The target was small ribosomal subunit protein bS20c from the PX clade, or possibly one domain of it.

Target sequence: MANTKSSKKRIKTNKRNRIQNNSYKSLIKSHEKKHLSLIKSSSEQTSKGDEETSNSQALLRASFSSVVSQIDKAVKKNIIHKNTAIRKKTNLFKKTFPTVN

Starting nanobody, numbered sequentially along the chain: QVQLQESGGGLVQAGGSLKLSCTASGLTSSPVTMGWFRQIARKKREFVASIFDDGSGPNYLDSVKGRFIISRDDAKNTLYLQMNSLKPEDTAVYYCAALRALRRPSPGERAFYWGQGTQVTVSS

In silico complex, binder last:
Amino acid sequence: MANTKSSKKRIKTNKRNRIQNNSYKSLIKSHEKKHLSLIKSSSEQTSKGDEETSNSQALLRASFSSVVSQIDKAVKKNIIHKNTAIRKKTNLFKKTFPTVN
Amino acid sequence: QVQLQESGGGLVQAGGSLKLSCTASGLTSSPVTMGWFRQIARKKREFVASIFDDGSGPNYLDSVKGRFIISRDDAKNTLYLQMNSLKPEDTAVYYCAALRALRRPSPGERAFYWGQGTQVTVSS
């Protein structure tokens, strides 16, 4: 009877973990998509006001931080591999803050 | 013409609570991100909180985490900020802001907007 109880507990725990993991992955993808949609508009929008440009960058930076936070949380919970997280964050960073060579 | 209008500011004692509202009008598409900024006297506006259009992805200034709750009713084009455990340091003019994704910007169309602000004063 002990094996039956342990097996039922393990099955229930594994199902809950799969559902939770899929929710985190889905949330990351949703946040990535929303952030990417902002990058093109923000970089193409020309503003004569320096304060407006600075504050729109602050909101874009906050969006980036929100995505990075979700990615890092998923690594801590072993939902995604750290190599995958590094690739996602590096790609997002390069797109968000392009550097002049 | 796009307008963001803040309301709900006022005078409150330290430890008290206020709920700010911001209603957006004249938008052709829902802003992907909305947020709150504040301006303490003689300082640049600082970011306070932001949220995505579906109510997900809230992000907060470290000093307000756990005390402020941002939320959004996209159907009403309304943004909220519940401010709890208010401190004198939170005294500022609070501004609502919106950032849109523009696929084909028309002349005069902008990605970024903000309102006129609402004063919050927290007395000790």

Nothing was measured in a laboratory: every structure and outcome here was computed.

The first candidate carried A97F in the binder's CDR3, and predicted affinity fell sharply. A97 had only grazed target L59, and with phenylalanine the complex could not be modelled reliably. The ring may have been too large for the space available.

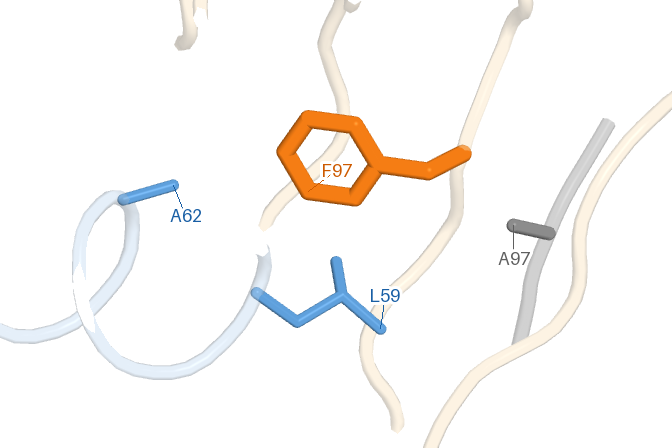
A97F near target L59 and A62, with the old side chain gray, the new one orange and target residues blue. Only one of the repeated predictions is pictured each time, with dashes for its possible hydrogen bonds; the text goes by what most predictions agree on, which may be fewer bonds.

G35N/F52A, spanning CDR1 and CDR2, was predicted to be severely damaging. Binder G35 had sat at the edge of target L59, while binder F52 had rested against target H31, K34 and S63. No dependable binding mode emerged, and either the added polar group or the missing ring could have been responsible.

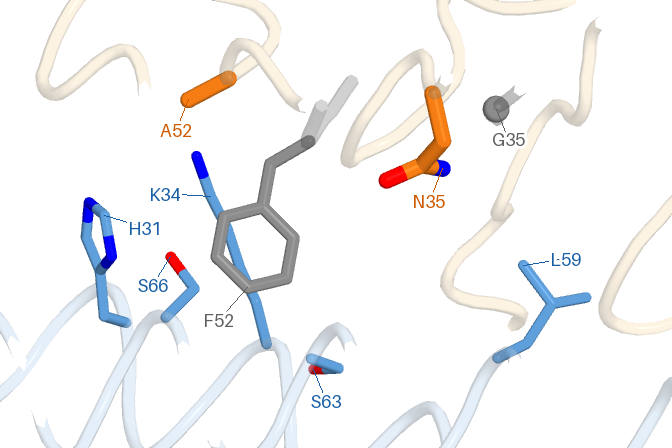
G35N/F52A with target H31, K34, L59 and S63.

With D54Q/L99F, predicted binding was reduced. In CDR2, D54 had lightly touched target K34, and glutamine made no lasting contact. In CDR3, L99 had packed against target L38 and L59, whereas phenylalanine met S37, L38 and S41 but left L59. Binder V32 also lost target L38, and binder A101 lost target S37. The two replacements could not be judged separately.

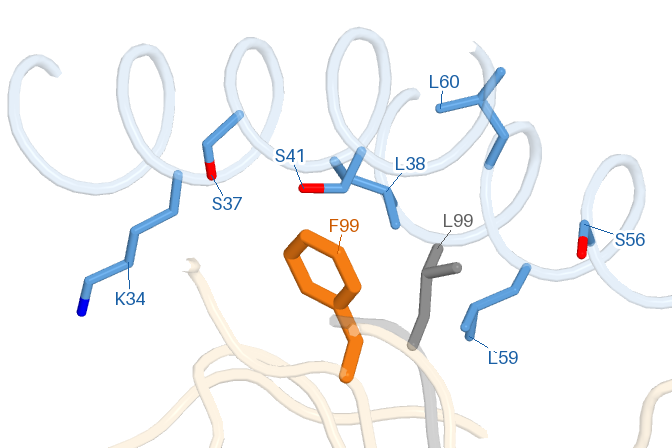
L99F among target S37, L38, S41 and L59.

S50D/A101P underperformed badly in silico. S50 in CDR2 had skirted target L59 and A62, and A101 in CDR3 had leaned on target S37. The candidate had no trustworthy pose, leaving open whether a charge beside nonpolar residues or a proline constraining the loop was at fault.

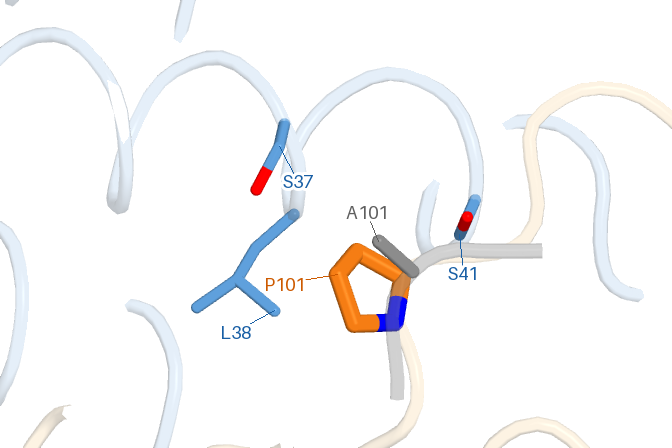
A101P laid onto the parent's pose, near target S37, L38 and S41.

Predicted affinity dropped steeply with T33A in CDR1. Threonine had made only marginal contact with target L38, L59 and S63, yet alanine left the binding mode uncertain. The position may have needed more bulk to fill the interface or support the loop.

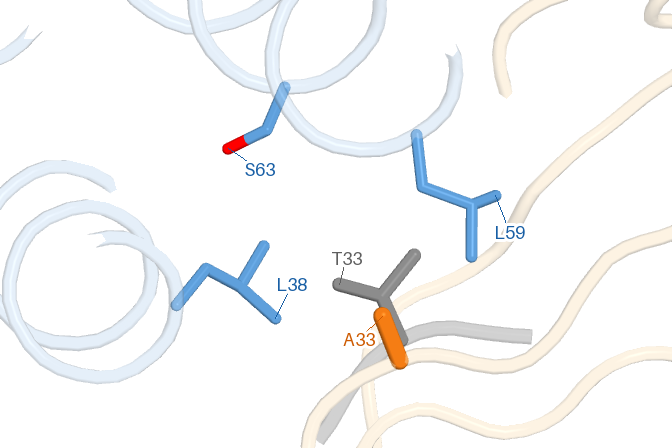
T33A facing target L38, L59 and S63.

L99V was predicted to be damaging. Valine kept target L38 but no longer reached L59, and binder V32, A101 and F112 lost target L38, S37 and E52, respectively. Leucine's length and shape apparently let it bridge the two target leucines.

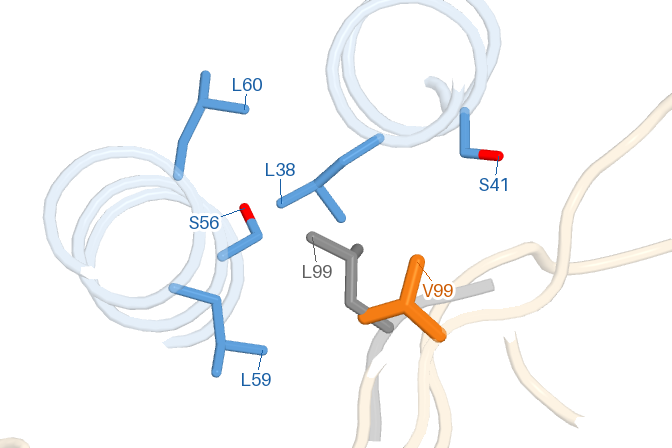
L99V with target L38 and L59.

The CDR2 pair S50V/F52Y greatly reduced predicted binding. It enlarged both the binder's serine near target L59 and A62 and its ring against target H31, K34 and S63. Without a reliable model of the complex, this candidate alone could not show which replacement mattered.

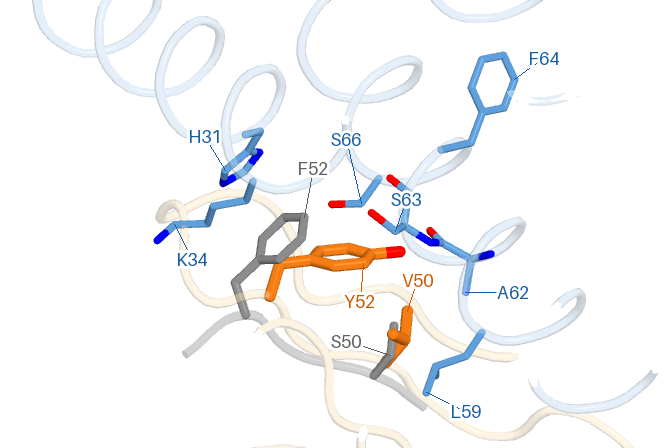
S50V/F52Y laid onto the parent's pose, with target H31, K34, L59, A62 and S63.

L99Y/L102N, both in CDR3, also underperformed by a wide margin in silico. L99 had spanned target L38 and L59, and the backbone of L102 had hydrogen-bonded to target S41. No convincing pose was found. Another poor fit at binder position 99 was plausible, though the asparagine may have contributed.

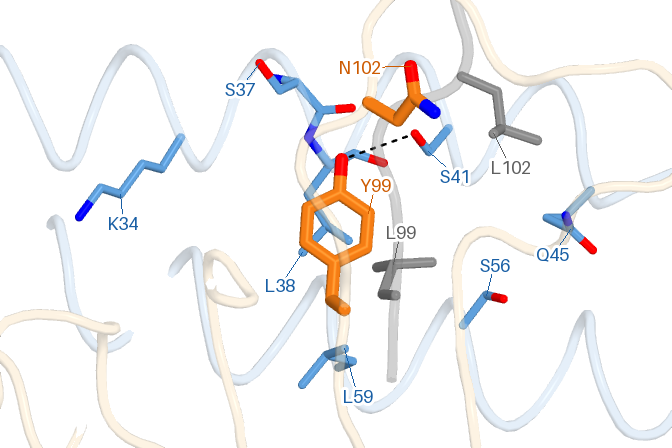
L99Y/L102N near target L38, S41 and L59.

F52Y alone was predicted to be advantageous and joined the parent sequence. Tyrosine kept the packing on target H31, K34 and S63, extended it to S66, and hydrogen-bonded to both the side chain and backbone of S63. Binder T33 also settled against target L38. The hydroxyl seemed to suit this polar patch, which pointed to S50V as the harmful part of the earlier pair.

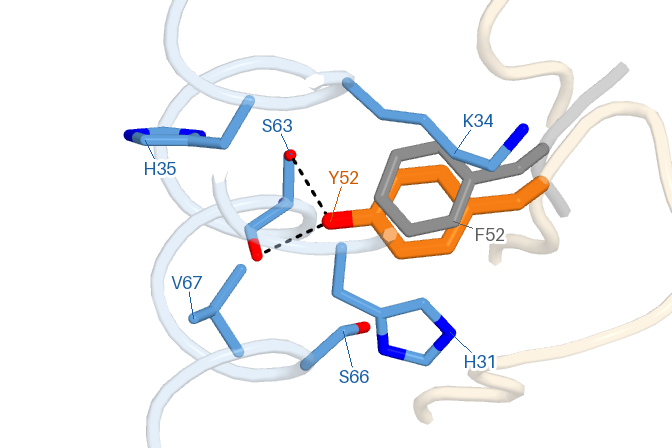
F52Y beside target H31, K34, S63 and S66.

Predicted affinity fell when L99D was made in the new parent. Aspartate retained target L38 but lost L59, as phenylalanine and valine had, and binder V32 and A101 again lost contacts. New CDR3 interactions, including a hydrogen bond from R100 to the backbone of target S41, did not compensate. A short, charged side chain was probably a poor match for two leucines.

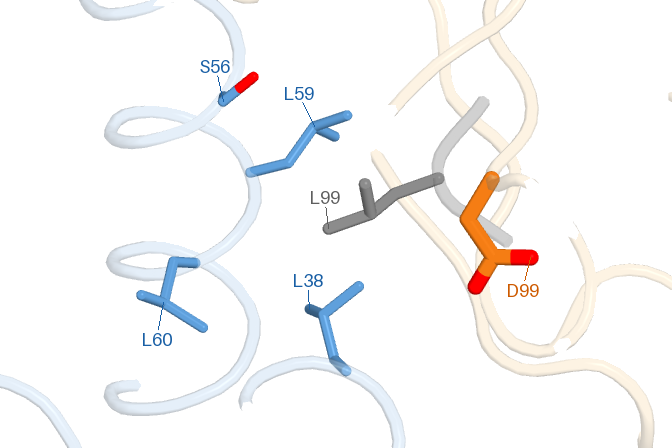
L99D near target L38 and L59.

T33L/A111Y outperformed the parent sequence in silico, and both replacements were carried forward. Binder L33 packed on target L38 and L59, as threonine had in the parent. The larger change in contacts came in CDR3, where A111 had only brushed target S41 and Q45. Tyrosine lay against target L38, S41, S42, Q45 and S56 and hydrogen-bonded to the backbone of L38. Binder L99 gained target S56, although a salt bridge between binder R110 and target E52 disappeared. The tyrosine offered a plausible explanation, but neither replacement was tested alone.

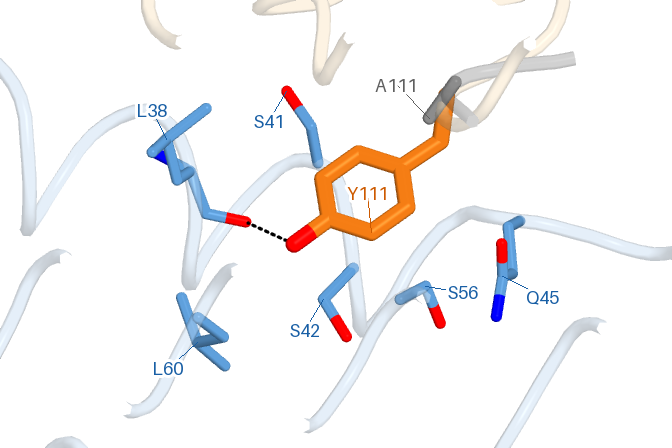
A111Y among target L38, S41, S42, Q45 and S56.

L33A/G35V reduced predicted binding. Binder A33 lost target L38 and scarcely reached L59. Binder V35 packed on target L59 more closely than glycine had, but framework F37 lost target A58 and L59. The result echoed T33A, though valine may also have displaced its neighbor.

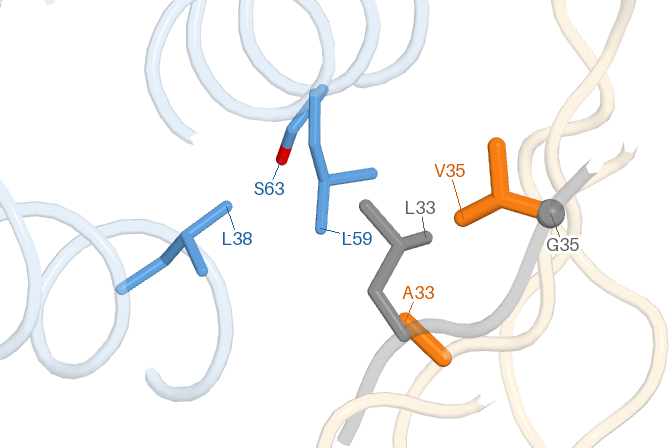
L33A/G35V with target L38, L59 and S63.

F112E in CDR3 was predicted to be damaging. The ring had covered target E52, N55, S56 and L59, whereas glutamate only skimmed N55 and Q57. The salt bridge from framework R45 to target E51 was lost too. Both the missing nonpolar surface and repulsion from the target's glutamates were likely causes.

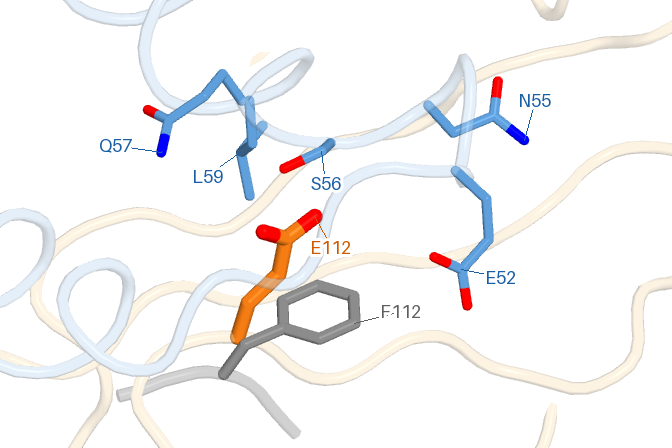
F112E near target E52, N55, S56, Q57 and L59.

Predicted binding was essentially unchanged by P105Y, which was not kept. Neither residue at this CDR3 position made a persistent contact with the target, so the ring apparently had nothing to engage.

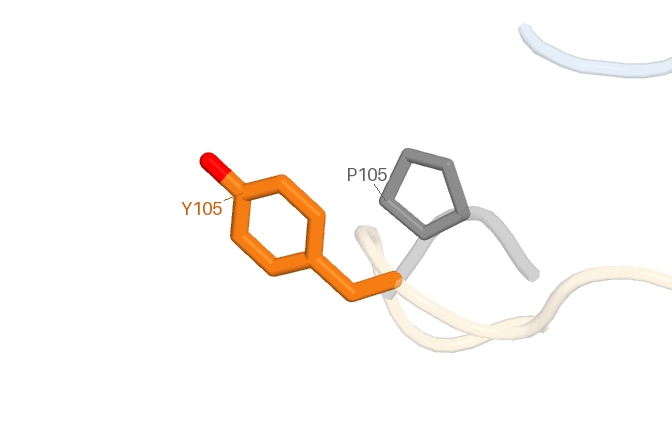
P105Y, with no target residue close enough to draw.

L33I was predicted to be tolerated, with no clear gain, and the parent sequence kept leucine. Isoleucine held target L38 and L59 and added S63, while framework F47 lost target L59. Either branched hydrophobic side chain seemed to fit.

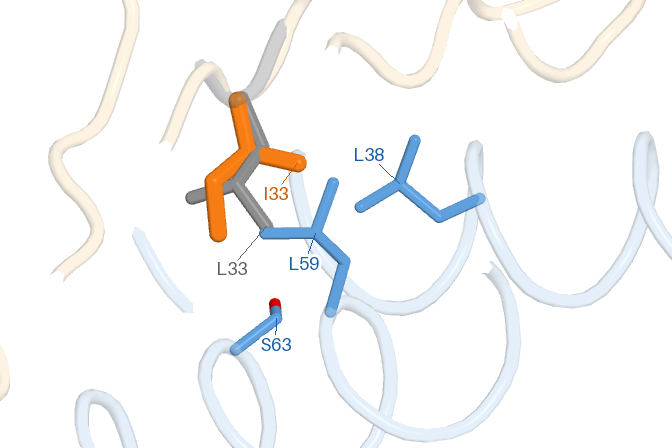
L33I against target L38, L59 and S63.

Predicted affinity rose with S56T/A98I, and both were retained. In CDR2, threonine preserved serine's hydrogen bond to target H31 and added packing on L27, presumably through its methyl group. In CDR3, I98 remained as peripheral to target L59 as alanine had been, so its contacts explained little. The salt bridge from binder R110 to target E52 returned. The gain could not be assigned to either replacement alone.

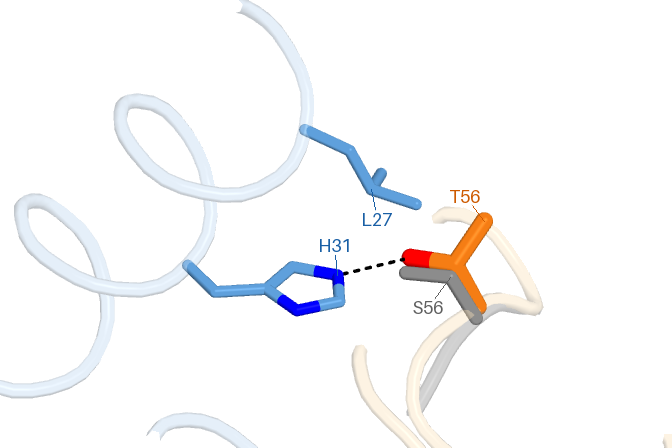
S56T beside target L27 and H31.

This candidate was the best overall. Carrying T33L/F52Y/S56T/A98I/A111Y, it far outperformed the starting nanobody in silico and had a confidently modelled interface.

Final sequence: QVQLQESGGGLVQAGGSLKLSCTASGLTSSPVLMGWFRQIARKKREFVASIYDDGTGPNYLDSVKGRFIISRDDAKNTLYLQMNSLKPEDTAVYYCAILRALRRPSPGERYFYWGQGTQVTVSS

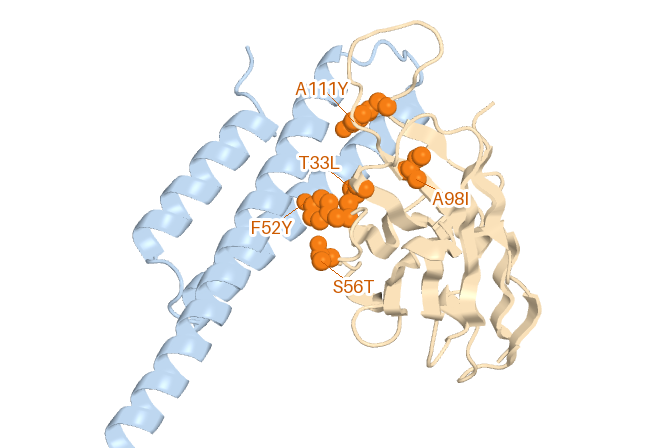
The final complex, with the target pale blue, the binder pale orange and side chains differing from the start as orange spheres.

The predictions favored a binder that covered the helical surface around target L38 and L59 with closely fitting hydrophobic side chains. That meant leucine at binder position 99, leucine or isoleucine at 33 and phenylalanine at 112, supported by V32 and framework F37 and F47. On the more polar flanks, they favored side chains that combined packing with hydrogen bonding: binder Y52 at target S63 and, with less certain individual credit, binder Y111 between target L38 and Q45 and binder T56 at target L27 and H31. Binder D53, R45 and R110 supplied complementary charges for target K34, E51 and E52, respectively.

The predictions argued against alanine at binder position 33, phenylalanine at 97, valine at 50, glutamate at 112 and every substitute tried for L99. Enlarging G35 and placing aspartate at 50 or proline at 101 were also suspect, though these were tested only in pairs.